Client: My target is a Bacteroidota protein with an Activator of Hsp90 ATPase homologue 1/2-like C-terminal domain. The site spans helices and nearby loops.

Target sequence: MEQLRFDQFTKKIYIKAPLQKLYWCWATKAGIETWFLRKAVYTASDGDTRKPDDFIQSGDTYTWEWHNWDGQEKGTILQANGKDFLDFSFANDVCKVSVKLEEKERATLLTLKQYDMPTDEETKMNIYNGCSCGWTFWLANLKAYLEHGIVLNETEFDLTDIPQAGHVYVNM

Starting minibinder, 73 residues: SDDETEAKAEEVYEESKDQLQELLDDGGIDDDQNQVILFQDDEDGDEYVLVYERNPADPDKFTLVSIRLLRRR

Predicted starting complex, target first:
């Protein structure tokens, strides 16, 4: 019997969209704001702010804000190959996430891996479990956006002030 | 090749204006939404992404700020 690892998890989803469109959705400010973030700001290593359609590069830093959540998350783009692979720090540098895109006959396979998570019980409950659920929703949202032109995340009601909303609402 | 690419992007841009106007007319753009993303194919099946931003001086208007070829088909 193989034991589960709590320092990493993997999520896979087929999305009926070209690989280059998926890369753009992940790798640009304009793109990631269509399905994932309320606001993304990327700063190049020379200090310049990336334009909305600029591809992110290794060494860029980011500031991210989500819908329905207070505050900002900051991190670093570790790898961005301009084509089919991204790697970035996540959860305020607690762990890392990679995204790999592979062209298939009728779709693109997206493989997301979150890794290097600490394995204490608090981190398992808050980060492993929380991000596993969160990524499951957000990847489905990306599929809905690219295949159907709709978003599933909550846009009609402001959940920011609801106590423990992130523990019970599925689309935030 | 640069002239041909510019001509194709111009056609895609012109078509995208109609799609943007339909979204505006149908209420598909929220009042607090300052950016519109359109994906458009040219006649050869090459896909473009267009980024429009709301004009702060005229909130009923959006201006194209980028157009990028995403793939060739």
């Amino acid at each position: 019997m193989e034991q589960l690892r709590f320092d990493q998890f993997t999520k896979k989803i087929y999305i009926k969209a070209p690989l280059q469109k998926l890369y753009w959705c992940w790798a640009t400010k304009a793109g990631i704001e269509t399905w994932f973030l309320r606001k993304a700001v990327y700063t190049a290593s020379d200090g310049d702010t990336r334009k909305p359609d600029d591809f992110i590069q290794s060494g860029d830093t980011y500031t991210w804000e989500w819908h329905n959540w207070d505050g900002q998350e900051k991190g670093t783009i570790l790898q961005a190959n301009g084509k089919d692979f991204l790697d970035f720090s996540f959860a305020n540098d607690v762990c890392k996430v990679s995204v790999k895109l592979e062209e298939k006959e009728r779709a693109t396979l997206l493989t997301l891996k979150q890794y290097d998570m600490p394995t204490d019980e608090e981190t398992k409950m808050n980060i492993y479990n929380g991000c596993s659920c969160g990524w499951t929703f957000w990847l489905a949202n990306l599929k809905a956006y690219l295949e159907h032109g709709i978003v599933l995340n909550e846009t009609e009601f402001d959940l920011t002030d609801i106590p423990q909303a992130g523990h019970v609402y599925v689309n935030m | 090749s640069d002239d041909e690419t510019e001509a194709k992007a111009e056609e895609v841009y012109e078509e995208s204006k109609d799609q943007l106007q339909e979204l505006l007319d149908d209420g598909g753009i929220d009042d607090d939404q300052n950016q519109v993303i359109l994906f458009q194919d040219d006649e050869d099946g090459d896909e473009y992404v267009l980024v429009y931003e709301r004009n702060p001086a005229d909130p009923d208007k959006f201006t194209l700020v980028s157009i990028r070829l995403l793939r060739r088909r």

Consultant: The binder's three strands face a surface that includes the target's Lys21, Trp24, Ala30 and Asp53. Every structure and outcome here is computed, not measured. We compare each variant with the reference, the best design so far.

Client: Binder Glu47 forms a salt bridge with target Lys21, and binder Val49 rests on target Trp24. What is the impact of p.Glu47Asp with p.Val49Trp?

Consultant: Predicted binding strength decreases, and no reliable pose emerges. Aspartate may be too short or tryptophan too bulky.

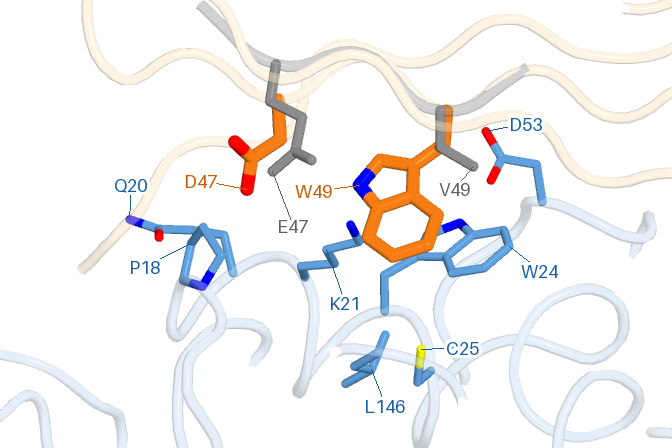
Mutations p.Glu47Asp and p.Val49Trp on the reference pose near target Lys21 and Trp24, with old side chains gray, new ones orange and target residues blue. Dashes in these pictures mark polar contacts in a single prediction; the description keeps to bonds found in a majority of the models.

Client: Binder Ser66 touches target Asp53. Does p.Ser66Gln favour binding when combined with p.Glu47Gln, at the salt bridge?

Consultant: The pair is predicted to disfavour it, leaving the placement uncertain. Glutamine removes the charge at 47 and adds bulk at 66; either could matter.

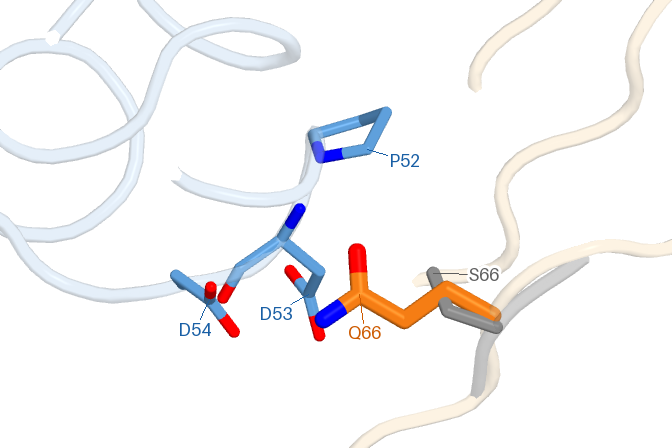
Mutation p.Ser66Gln on the reference pose near target Pro52, Asp53 and Asp54.

Client: Does p.Glu47Asp alone, opposite target Lys21, retain, exceed or fall short of the reference's binding?

Consultant: It falls short in the prediction, without a dependable pose. Aspartate keeps the charge but is one methylene shorter, so reaching and lying against the lysine probably matter too.

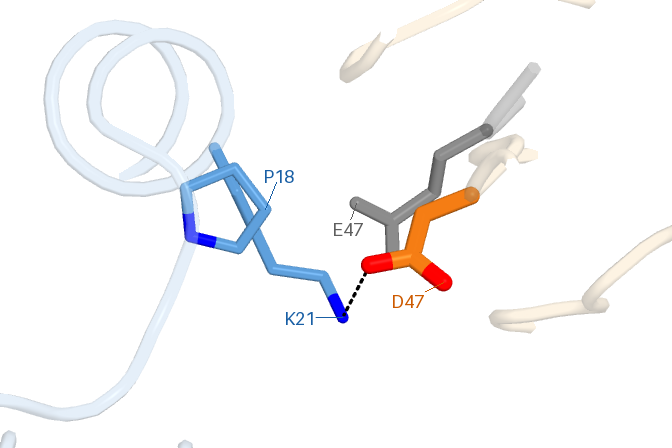
Mutation p.Glu47Asp near target Pro18 and Lys21.

Client: Binder Leu70 lies against target Lys21 and Trp24. Would p.Leu70Lys, with p.Glu47Thr at the salt bridge, grip more firmly?

Consultant: No, less firmly, according to the model, which cannot place the binder confidently. Removing an acid and adding a positive charge beside target Lys21 could both hurt.

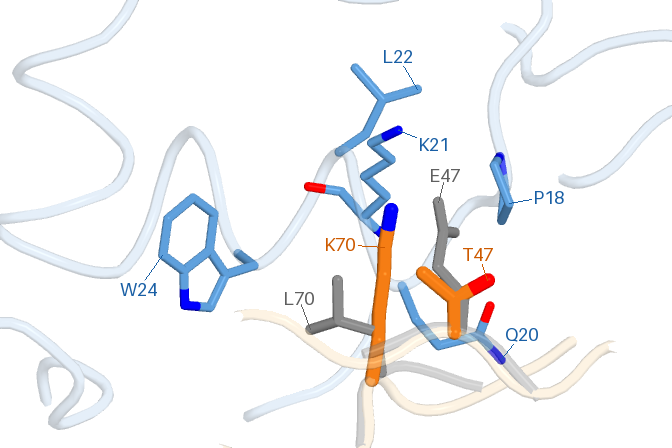
Mutations p.Leu70Lys and p.Glu47Thr on the reference pose near target Lys21 and Trp24.

Client: I need a binder at least as good as the reference. Does p.Gln40Asn clear that bar? Binder Gln40, on the first strand, has no steady target contact.

Consultant: Yes, it is predicted to surpass it, and becomes the reference. Asn40 makes no steady contact either, so the contacts don't explain the gain.

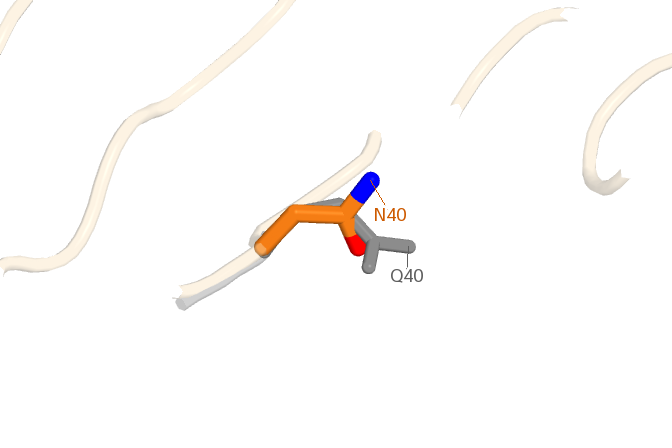
Mutation p.Gln40Asn, with no target residue close enough to draw.

Client: Binder Ser1 and Arg73, at the chain ends, lack lasting target contacts. How do p.Ser1Gly and p.Arg73Lys together affect binding?

Consultant: Predicted strength drops sharply, and the pose becomes unreliable. No direct contact accounts for that.

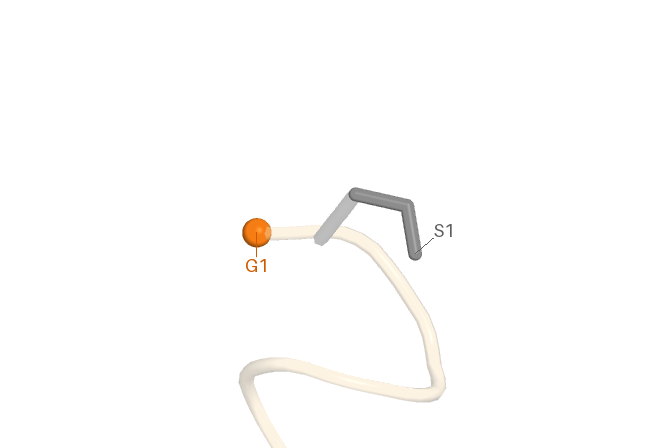
Mutation p.Ser1Gly on the reference pose, with no target residue nearby.

Client: Does p.Ser1Gly by itself, away from the target, favour binding or disfavour it?

Consultant: It strongly disfavours predicted binding, again with no trustworthy pose. This mutation suffices for a large loss without p.Arg73Lys, though the reason is unclear.

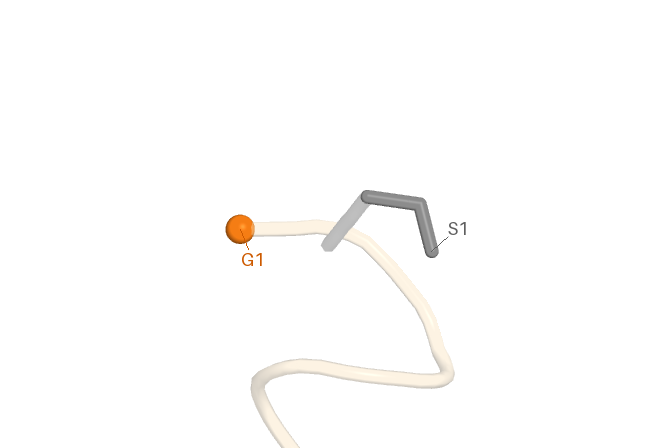
The single mutation p.Ser1Gly on the reference pose, with no target residue nearby.

Client: Binder Lys17, in the first helix, has no regular contact with the target. How does p.Lys17Leu compare with the reference?

Consultant: Its computed binding falls far short, and its placement is uncertain. Replacing a charged side chain with a hydrophobic one might disturb the binder's own structure, but the contacts offer no explanation.

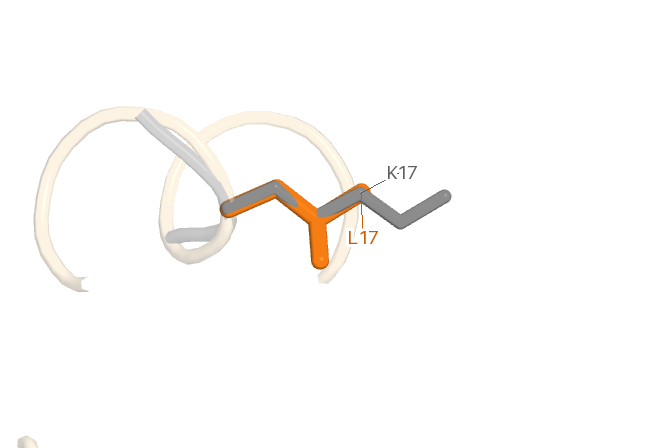
Mutation p.Lys17Leu on the reference pose, with no target residue nearby.

Client: Binder Ser66 meets target Asp53, and binder Leu70 meets target Lys21 and Trp24. With p.Ser66Asp and p.Leu70Ala, would the binder hold more firmly?

Consultant: No, far less firmly in the model, with no convincing pose. Aspartate could repel target Asp53, while alanine would cover less of target Trp24. Their effects cannot be separated.

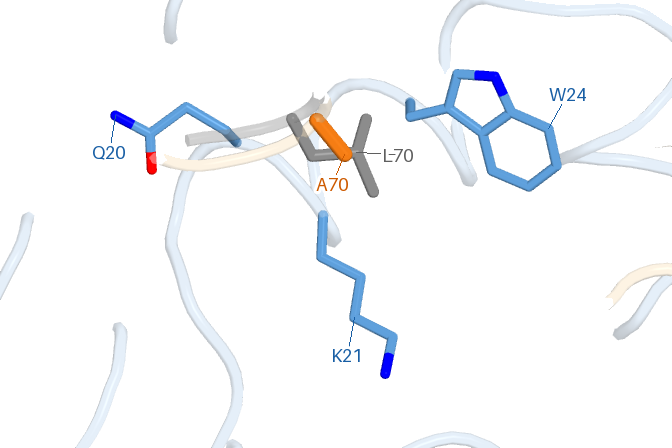
Mutation p.Leu70Ala on the reference pose near target Gln20, Lys21 and Trp24.

Client: Binder Glu11, in the first helix, has no steady target contact, while binder Ile37 sits against target Trp24 and Thr34. Does p.Glu11Arg with p.Ile37Val at least match the reference?

Consultant: Yes, it is predicted to surpass it by far, and both mutations carry forward. Arg11 has no steady contact, Val37 keeps both partners, and binder Gln35 gains a hydrogen bond to the backbone of target Ala30 while packing against that residue. The smaller valine may let the strand settle closer, but neither mutation can be credited alone.

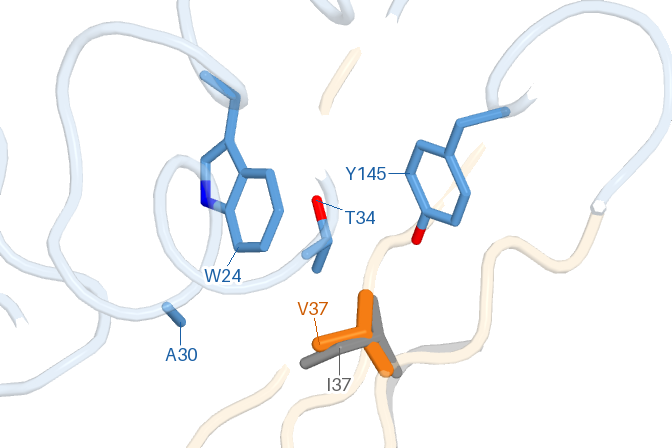
Mutation p.Ile37Val near target Trp24, Ala30, Thr34 and Tyr145.

Client: Binder Arg72, on the third strand, makes no persistent target contact. What is the impact of p.Arg72Gln?

Consultant: Predicted strength is essentially unaffected, so the reference stays. Gln72 also lacks a steady contact, suggesting that this charge contributes little.

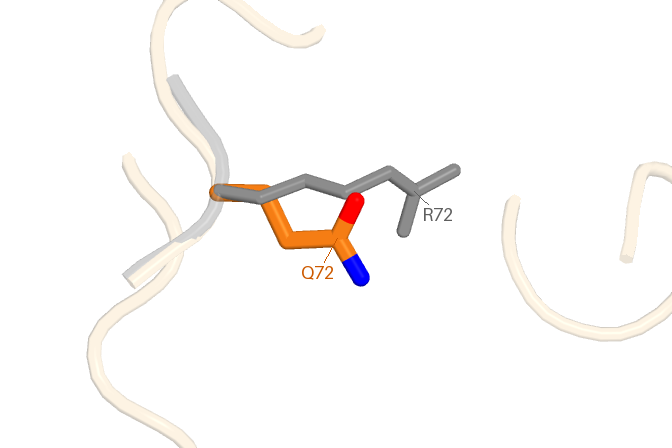
Mutation p.Arg72Gln, with no target residue close enough to draw.

Client: Binder Phe39 nestles against target Lys21, Trp24 and Tyr145. Does p.Phe39Arg favour binding together with p.Ser66Arg, at the contact with target Asp53?

Consultant: The prediction strongly disfavours them and gives no reliable pose. Arg39 would bring positive charge into a largely nonpolar patch beside target Lys21. Arg66 could complement target Asp53, but may be too large.

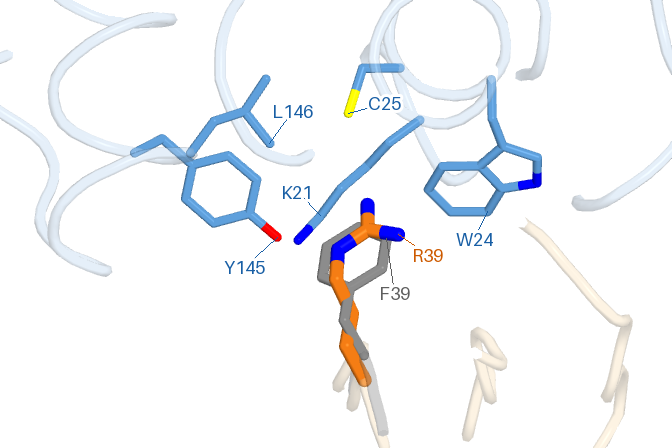
Mutation p.Phe39Arg on the reference pose near target Lys21, Trp24 and Tyr145.

Client: Binder Phe39 and Leu70 both contact target Lys21 and Trp24. Does p.Phe39Tyr with p.Leu70Ile retain, exceed or fall short of the reference's binding?

Consultant: It falls far short in the calculation, with its pose in doubt. Tyrosine adds a hydroxyl and isoleucine branches nearer the backbone, so at least one position may need a precise fit.

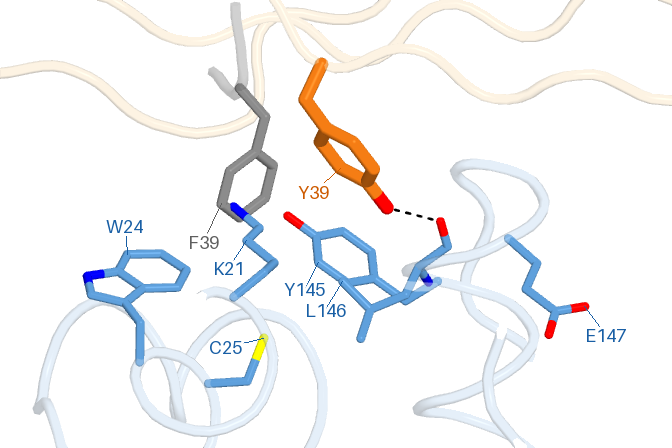
Mutation p.Phe39Tyr near target Lys21, Trp24 and Tyr145.

Client: Binder Glu53 only grazes target Pro52. Would p.Glu53Gln, with p.Glu47Asp at the Lys21 salt bridge, give a firmer hold?

Consultant: No, a much weaker one is expected, and no dependable pose appears. Shortening Glu47 is unfavourable alone in the starting design, so it probably contributes; the part played by Gln53 is unknown.

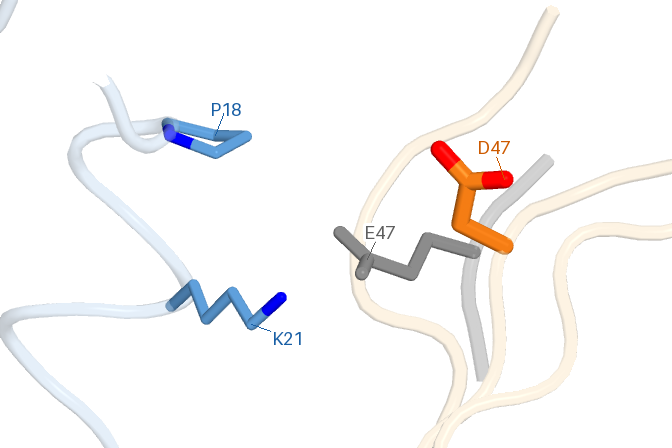
Mutation p.Glu47Asp on the reference pose near target Pro18 and Lys21.

Client: Binder Arg71 leans on target Pro18 and Gln20, while binder Arg72 has no steady contact. Does p.Arg71Gly with p.Arg72Lys clear the bar set by the reference?

Consultant: Yes, it surpasses it in the prediction, and both mutations stay. Gly71 just brushes target Gln20, Lys72 lightly touches target Pro18, and binder Arg73 now approaches the like-charged target Lys21. Those contacts hardly explain a gain; perhaps glycine lets the tail rearrange.

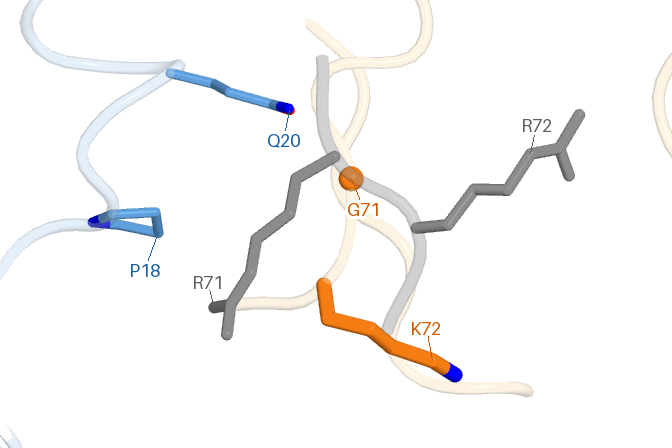
Mutations p.Arg71Gly and p.Arg72Lys near target Pro18 and Gln20.

Client: Which design is best overall?

Consultant: That last variant, carrying p.Glu11Arg, p.Ile37Val, p.Gln40Asn, p.Arg71Gly and p.Arg72Lys. Its modelled interface is confident, and its predicted binding is far better than the starting design's.

Final sequence: SDDETEAKAERVYEESKDQLQELLDDGGIDDDQNQVVLFNDDEDGDEYVLVYERNPADPDKFTLVSIRLLGKR

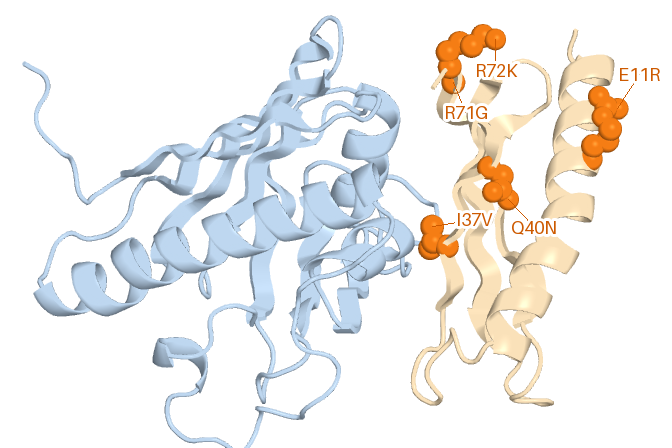
The final complex, with the target pale blue, the binder pale orange and side chains that differ from the start as orange spheres.

Client: What does this target want from a binder?

Consultant: The predictions favour a nonpolar face over target Trp24, formed by binder Val37, Phe39, Val49, Val51 and Leu70. Around it, they favour glutamate at 47, long enough to pair with target Lys21. The best model also has binder Gln35 hydrogen-bonded to the backbone of target Ala30, a small Ser66 against target Asp53, and Arg68 forming a salt bridge and backbone hydrogen bond with that aspartate while touching target Phe55.

They argue against shortening Glu47 and, with evidence only from paired mutations, against neutralising it or replacing Phe39, Val49, Ser66 or Leu70. The arginines at 71 and 72 appear dispensable. Distance from the target is no guarantee of safety, however: p.Ser1Gly and p.Lys17Leu each bring a large predicted loss.